# Shaping an antibody interface with CopZ

A histidine followed by two arginines marks this site on CopZ, a copper chaperone from Thermanaeromonas. The binder is an antibody Fv. All structures and binding outcomes here are computed predictions, not assay measurements.

Target: MSFYINEIKALMGSGKWGSQEATVTLIITNMKSDEDTRKLVNTLQTLPGVSSVVPFLSHRRLMITYNSSQITLETIGYHITKLGYHYIHKI

Starting design: VH: QVQLQQSGAELVRAGSSVKMSCKASGYTFTDGFINWVKQRPGQGLEWIGYIDPYDGDISYNEKFKGKTTLTVDRSSSTAYMQLRSLTSEDAAVYFCAREDDNFSPYTEGSMESWGQGTTLTVSS VL: DIQMTQTTSSLSASLGDRVTISCRASQDISNKLNWYQQKPDGTVKLLIYYASNLQSGVPSRFSGSGSGTDYSLTISNLEHEDIATYFCQQSYGLTFTFGGGTKLEIK

This is the structural model for those sequences.
């Protein structure tokens, strides 16, 4: 196992209680190309409170780290939809 | 230690279907994608698709969409692949392989652990 | 789909040699390139991920290099256990694809 899996698991556990930093993974059902990933990453990374956006194109997923005191997942989802993409939040 | 134990060799008549299994152990079954790979004799490897055992999300190689069905049984930590309407082109060794779902750009799509393969022979 | 090409289908070398196996992608794959070893008995093992990272438990005589479209696997100090077929695989696109394989024999 890589050190990244342990970091991701720790973040998921610590973000549960409305702490300032949260990480979520969203399935983006119509993210199909590099162009799609660039549009999504470039837009979402500019949002105040979003600290990282990591695309996994081969699995149609975005991993988003954000400050839950500054921005909500609902707002992040709105911007995804505004760009013309459909997301699923699995928890 | 991660292990993927695949079901035994199959001899199946053309036109019928076959379902083969891949039983996982040594890790939490929902913490990894199960990929399936085809290898025809003397030829290279062809990716069929993956299934996420956590929620059943599937991605198929377009070449295999009407041919294959991927499923999981979480209670037995087993992944399944069904092939339908068998032809001689389906005669091959089929592997399952675990891909870690740690959401790292470094390990995305790398198949860390492989089953031993299931040989499918198709009779006319 | 991204086409992966291993132009050398078979390669013969002596014990202790250093060999390099090449793999070319039909487009830039941003180091999302993995190498696999398939032993004669059919067993498959990951050697290298993300172009150059050595998988846990793989001997350090294996190394990966390259970027963009051109990638290589180098095996130093060849041993009898290295008799195998070596495949590259890209994980950049929606459809994972493999090179055709390079069979290594020890003469």
């Amino acid at each position: 196992m890589s050190f990244y899996i342990n970091e991701i698991k720790a973040l998921m556990g610590s973000g549960k209680w409305g702490s300032q930093e949260a990480t979520v993974t969203l399935i983006i059902t119509n993210m199909k190309s590099d162009e799609d990933t660039r549009k999504l990453v470039n837009t979402l990374q500019t949002l105040p409170g979003v600290s990282s956006v990591v695309p996994f194109l081969s699995h149609r997923r975005l991993m988003i780290t954000y400050n839950s005191s500054q921005i909500t997942l609902e707002t992040i989802g709105y911007h995804i939809t505004k760009l013309g993409y459909h997301y699923i939040h699995k928890i | 230690q991660v292990q993927l134990q695949q079901s035994g060799a199959e001899l199946v008549r053309a036109g019928s279907s076959v379902k083969m299994s891949c039983k996982a152990s040594g890790y939490t079954f929902t913490d990894g994608f199960i990929n399936w790979v085809k290898q025809r004799p003397g030829q290279g490897l062809e990716w069929i698709g993956y299934i996420d055992p956590y929620d059943g999300d599937i991605s198929y190689n377009e070449k295999f969409k009407g041919k294959t069905t991927l499923t999981v049984d979480r209670s037995s930590s087993t992944a399944y692949m069904q092939l339908r309407s068998l032809t001689s082109e389906d005669a091959a060794v089929y592997f399952c392989a675990r891909e870690d779902d740690n959401f790292s750009p470094y390990t995305e799509g790398s198949m860390e652990s492989w089953g031993q393969g299931t040989t499918l022979t198709v009779s006319s | 789909d991204i086409q992966m090409t291993q132009t050398t289908s078979s390669l013969s070398a002596s014990l202790g040699d250093r060999v390099t196996i090449s793999c070319r992608a039909s487009q830039d794959i941003s180091n999302k390139l993995n190498w696999y070893q398939q032993k004669p008995d059919g067993t498959v093992k990951l050697l290298i991920y993300y172009a150059s990272n050595l998988q846990s438990g793989v001997p350090s005589r294996f190394s990966g290099s390259g970027s963009g479209t051109d990638y290589s696997l180098t095996i130093s100090n060849l041993e009898h256990e290295d008799i195998a077929t070596y495949f590259c695989q890209q994980s950049y696109g929606l459809t994972f694809t493999f090179g055709g394989g390079t069979k290594l024999e020890i003469k």

Binder residues carry H: (heavy chain) or L: (light chain), and unprefixed residues are the target's. Numbering is sequential along each chain. Each trial is compared with the parent sequence, the best design so far, which changes only where stated.

## Trial 1: H:p.Glu108Val

Q: H:Glu108 in CDR-H3 rests against Phe56 and hydrogen-bonds to Ser58. What does valine do?

A: The mutation is computed to be neutral. Valine keeps the Phe56 contact, while H:Phe103 reaches His59, perhaps offsetting the lost hydrogen bonds.

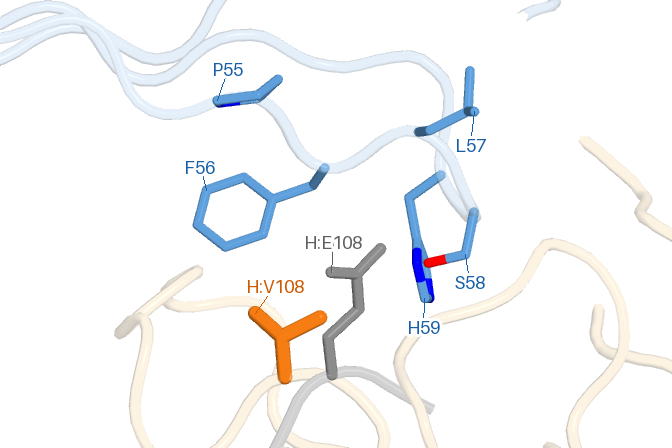
H:p.Glu108Val near Phe56 and Ser58, with the old side chain gray, the new one orange and target residues blue. Throughout, dashed lines are the polar contacts of just the one model drawn; the text counts only contacts that most of the models share.

## Trial 2: H:p.Tyr106Trp

Q: H:Tyr106 in CDR-H3 has no consistent target contact. Does a larger ring matter?

A: The modelled interface holds level. Tryptophan also finds no steady partner, which probably explains the result.

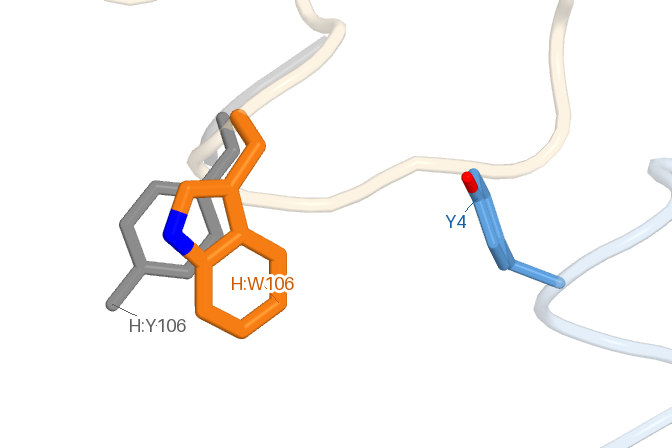
H:p.Tyr106Trp with target Tyr4.

## Trial 3: H:p.Asp52Asn/H:p.Asp57Asn

Q: In CDR-H2, H:Asp52 forms a salt bridge with Arg61, and H:Asp57 with both Arg60 and Arg61. What if both become amides?

A: The modelled interface deteriorates, and no reliable binding arrangement emerges. Lost charge pairing is a likely cause, though the two mutations are not separated here.

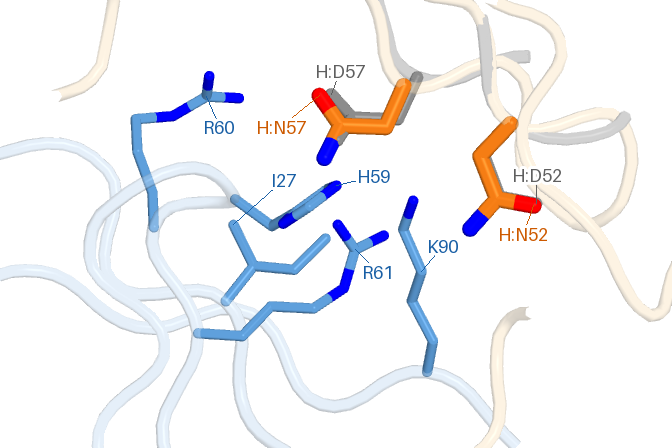
H:p.Asp52Asn/H:p.Asp57Asn overlaid on the parent's pose, near Arg60 and Arg61.

## Trial 4: H:p.Ser104Met

Q: H:Ser104 in CDR-H3 grazes Phe56. How does methionine fare?

A: It is computed to be neutral. Methionine lies against Phe56 and His59, but the binder shifts and loses the H:Asp57–Arg61 salt bridge, so gains and losses may cancel.

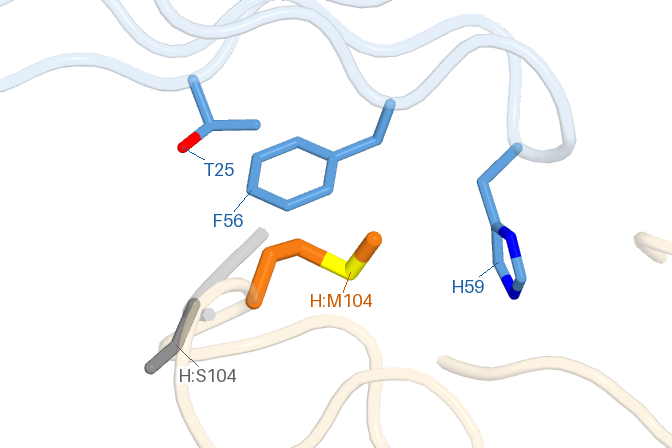
H:p.Ser104Met near Phe56 and His59, with the parent overlaid on the new pose.

## Trial 5: H:p.Phe33His/H:p.Asp57Gln

Q: H:Phe33 in CDR-H1 contacts His59 and Arg61, while H:Asp57 pairs with both arginines. What do histidine and glutamine bring?

A: Together they are computed to be unfavorable, leaving the binder's placement uncertain. Losing a nonpolar ring, a negative charge or both could be responsible.

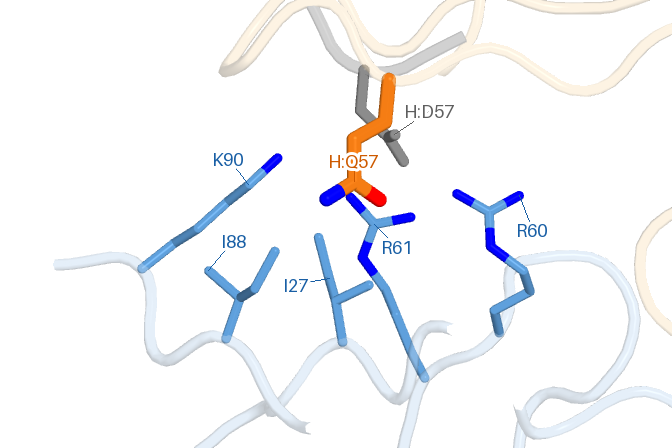
H:p.Asp57Gln overlaid on the parent's pose, near Arg60 and Arg61.

## Trial 6: H:p.Phe33Tyr/H:p.Asn102Phe

Q: H:Phe33, against His59 and Arg61, gains a hydroxyl. H:Asn102 in CDR-H3, against Ile5, becomes aromatic. What follows?

A: The modelled interface deteriorates, with no dependable pose. Either larger side chain might crowd its surroundings.

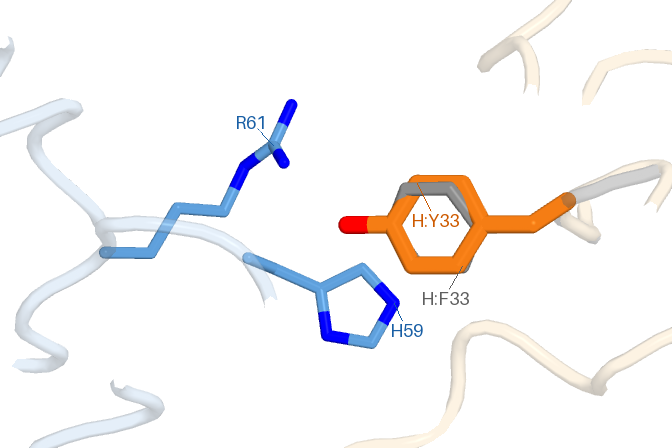
H:p.Phe33Tyr overlaid on the parent's pose, near His59 and Arg61.

## Trial 7: H:p.Ser104Tyr

Q: What if H:Ser104, with its faint Phe56 contact, becomes tyrosine?

A: The modelled interface improves, and this becomes the parent sequence. Tyrosine has no steady target contact, so its effect may be indirect, through loop shape. H:Phe103 trades Thr25 for His59, and Ser58 gains a hydrogen bond to the L:Ser91 backbone while losing one to H:Glu108.

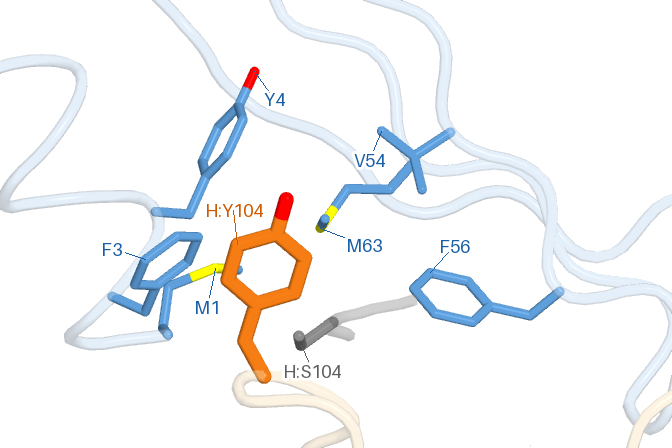
H:p.Ser104Tyr with target Phe3, Val54 and Phe56.

## Trial 8: H:p.Phe33Leu/H:p.Asp52Ser

Q: H:Phe33 meets His59 and Arg61, and H:Asp52 pairs with Arg61. How do smaller residues fare?

A: The pair is computed to be unfavorable. Leucine only brushes His59, serine has no steady partner, and H:Phe103 leaves Phe56 and His59. These losses apparently outweigh gains such as an H:Asp101–Lys90 salt bridge.

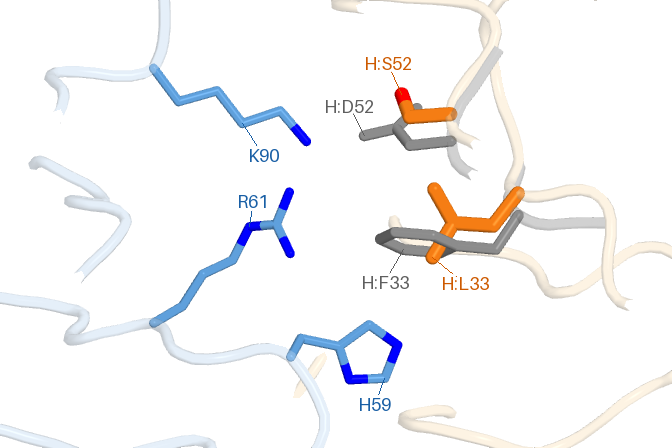
H:p.Phe33Leu/H:p.Asp52Ser near His59, Arg61 and Lys90.

## Trial 9: H:p.Glu99Asn/L:p.Gln27His

Q: H:Glu99 in CDR-H3 hydrogen-bonds to His59, and L:Gln27 in CDR-L1 skims Asp34. What happens when both change?

A: The modelled interface deteriorates sharply, and the binder cannot be placed reliably. The shorter, neutral asparagine may fail to hold His59, but the light-chain mutation could contribute.

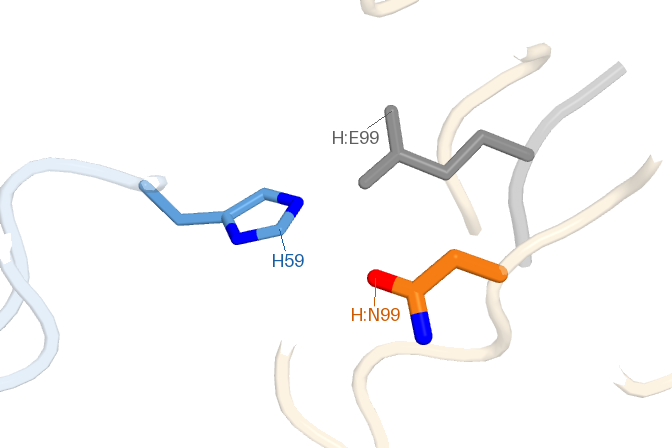
H:p.Glu99Asn with target His59.

## Trial 10: H:p.Tyr104Leu

Q: H:Tyr104 has no steady target partner. What does leucine do there?

A: It is computed to be unfavorable, despite light contacts with Thr25, Phe56 and Met63. The contacts do not explain this result.

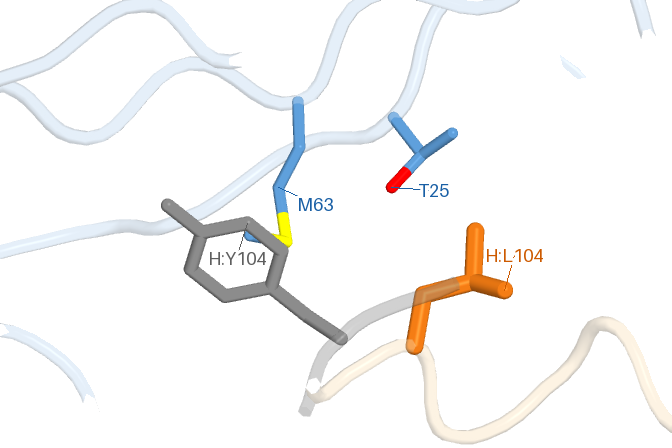
H:p.Tyr104Leu near Thr25 and Met63, with the parent overlaid on the new pose.

## Trial 11: H:p.Asp57Asn

Q: H:Asp57 bridges Arg60 and Arg61. What if it alone loses its charge?

A: The modelled interface deteriorates. Asparagine merely grazes Arg60, and the binder shifts, gaining bonds to Lys90 but losing light-chain hydrogen bonds to Ser58 and Asp34. Since the side chain's size hardly changes, charge is probably what matters.

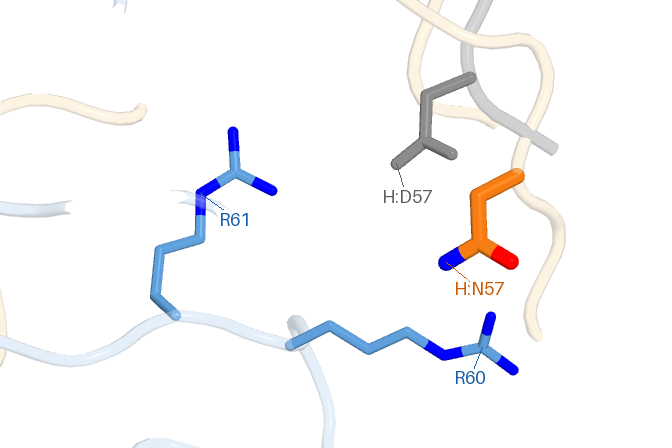
H:p.Asp57Asn with Arg60 and Arg61.

## Trial 12: H:p.Phe33Arg

Q: How does arginine fare in place of H:Phe33, against His59 and Arg61?

A: It is computed to be strongly unfavorable, and no trustworthy pose results. The loss of ring packing is a plausible cause, perhaps compounded by repulsion from Arg61.

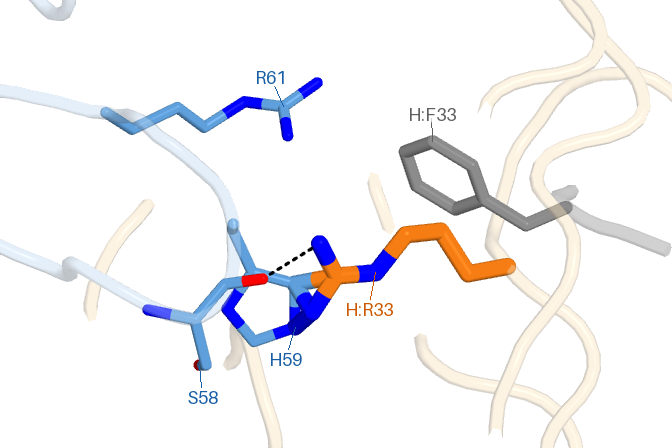
H:p.Phe33Arg near Ser58, His59 and Arg61.

## Trial 13: H:p.Phe33Ile

Q: Isoleucine keeps H:Phe33's position beside His59 and Arg61 nonpolar. What is the result?

A: The modelled interface deteriorates greatly, again without a reliable pose. Hydrophobicity alone seems insufficient: a branched side chain lacks the flat face that suits histidine and arginine.

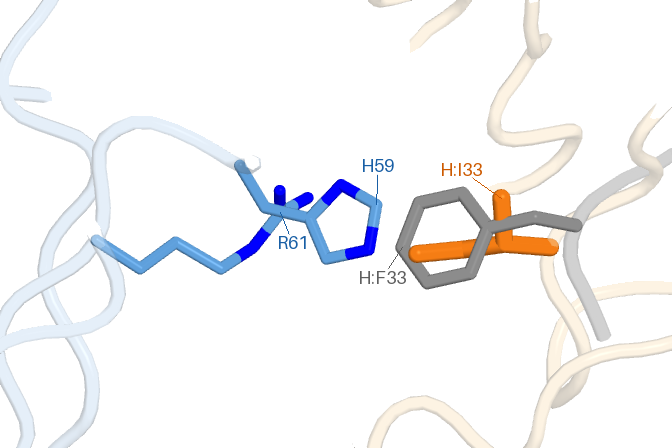
H:p.Phe33Ile near His59 and Arg61.

## Trial 14: H:p.Tyr54Trp/H:p.Ser59Met

Q: In CDR-H2, H:Tyr54 contacts Lys90 and hydrogen-bonds to the Ile91 backbone, while H:Ser59 brushes Arg60. What does enlarging both do?

A: The combination is computed to be unfavorable. Tryptophan meets Ile27, Ile88 and Lys90 but drops the hydrogen bond, and methionine meets Ser58. The binder shifts, losing the H:Asp57–Arg61 bridge and light-chain hydrogen bonds, which probably outweighs the added packing.

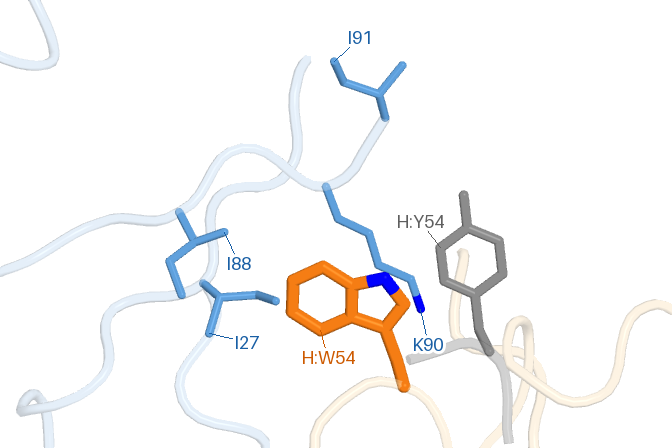
H:p.Tyr54Trp with Ile27, Ile88, Lys90 and Ile91.

## Trial 15: L:p.Phe96Leu

Q: L:Phe96 in CDR-L3 sits against Ser58 and His59. What happens with leucine?

A: The modelled interface improves, and the mutation joins the parent sequence. Leucine only skims Ser58, while L:Gln27 gains a hydrogen bond to Asp34. Less bulk may let the light chain settle more comfortably.

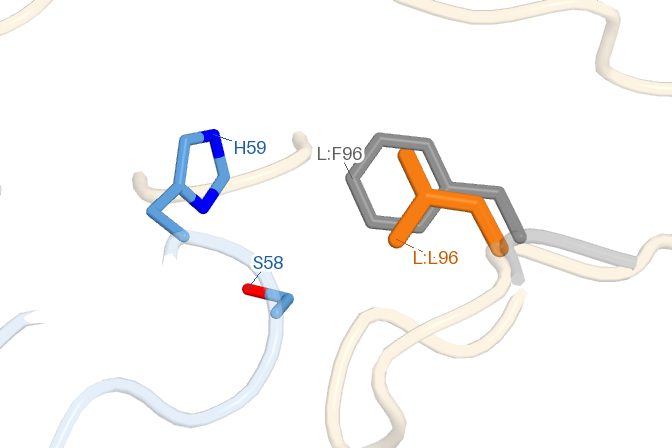
L:p.Phe96Leu near Ser58 and His59.

## Trial 16: H:p.Asp52Tyr/H:p.Tyr106Ser

Q: H:Asp52 pairs with Arg61, and H:Tyr106 has no steady contact. What if the first gains a ring and the second loses one?

A: The pair is computed to be favorable, and both enter the parent sequence. H:Tyr52 lies against Arg61, H:Asp55 switches its salt bridge from Lys90 to Arg61, and H:Tyr50 hydrogen-bonds to the His59 backbone. H:Ser106 has no steady partner. Combining a ring with nearby charge may suit Arg61, but neither mutation can be credited alone.

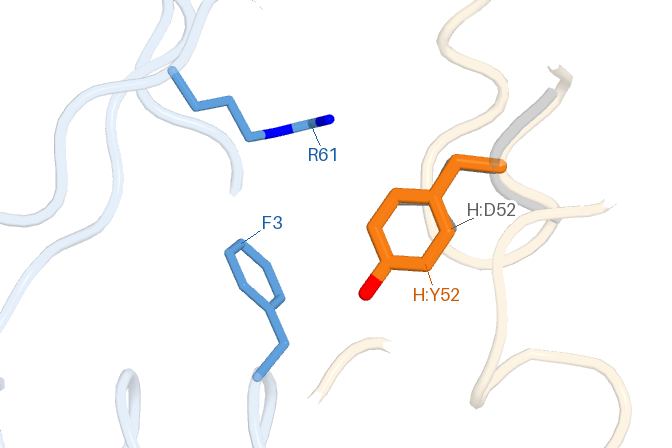
H:p.Asp52Tyr with Phe3 and Arg61, with the parent overlaid on the new pose.

## Trial 17: H:p.Ser59His/L:p.Leu96Trp

Q: H:Ser59 lightly touches Arg60, as L:Leu96 does Ser58. How do rings fare at both positions?

A: The modelled interface deteriorates sharply. H:His59 contacts Ser58 and hydrogen-bonds to its backbone, and L:Trp96 meets target His59. The added bulk may force the accompanying shift, which breaks the H:Asp55–Arg61 bridge and the H:Tyr50 bond to His59.

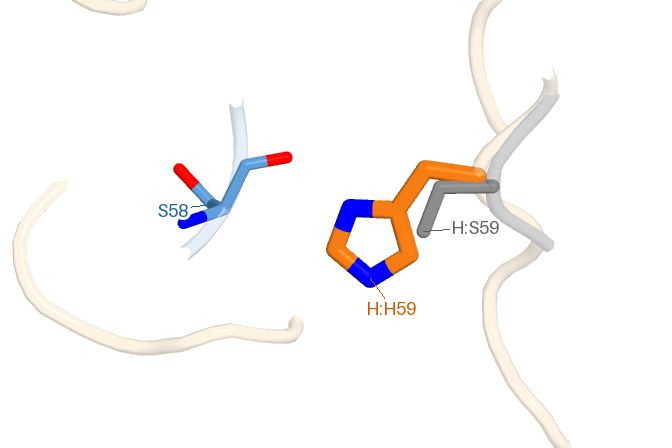
H:p.Ser59His near Ser58, with the parent overlaid on the new pose.

## The resulting design

The best design comes from trial 16 and carries H:p.Asp52Tyr/H:p.Ser104Tyr/H:p.Tyr106Ser/L:p.Phe96Leu. It is computed to be far more favorable than the start, with a confidently predicted interface.

Final design: VH: QVQLQQSGAELVRAGSSVKMSCKASGYTFTDGFINWVKQRPGQGLEWIGYIYPYDGDISYNEKFKGKTTLTVDRSSSTAYMQLRSLTSEDAAVYFCAREDDNFYPSTEGSMESWGQGTTLTVSS VL: DIQMTQTTSSLSASLGDRVTISCRASQDISNKLNWYQQKPDGTVKLLIYYASNLQSGVPSRFSGSGSGTDYSLTISNLEHEDIATYFCQQSYGLTLTFGGGTKLEIK

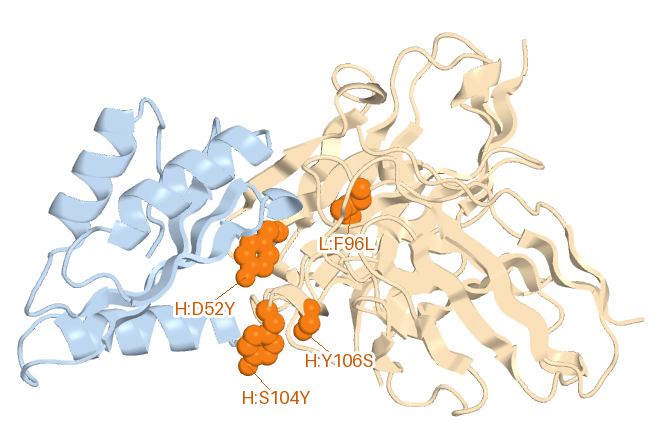
The final complex, with the target pale blue, the binder pale orange and mutated side chains as orange spheres.

## What this target wants

The predictions favor aromatic and acidic side chains around His59, Arg60 and Arg61. The clearest cases are the flat ring of H:Phe33 against His59 and the negative charge of H:Asp57 beside both arginines. H:Glu99 bonding to His59 and H:Tyr52 against Arg61, with H:Asp55 supplying charge, are supported only by paired mutations.

Around this core, the model places H:Phe103, H:Pro105 and H:Glu108 on Phe56, L:Tyr92 on Asp34, and L:Leu94 on Lys32 and Arg60. The predictions also favor H:Tyr104 and the smaller L:Leu96, although neither makes much direct contact.

They argue against replacing H:Phe33 with a positive or branched residue, neutralizing H:Asp57, or adding bulk that gains contacts at the cost of salt bridges to Arg61.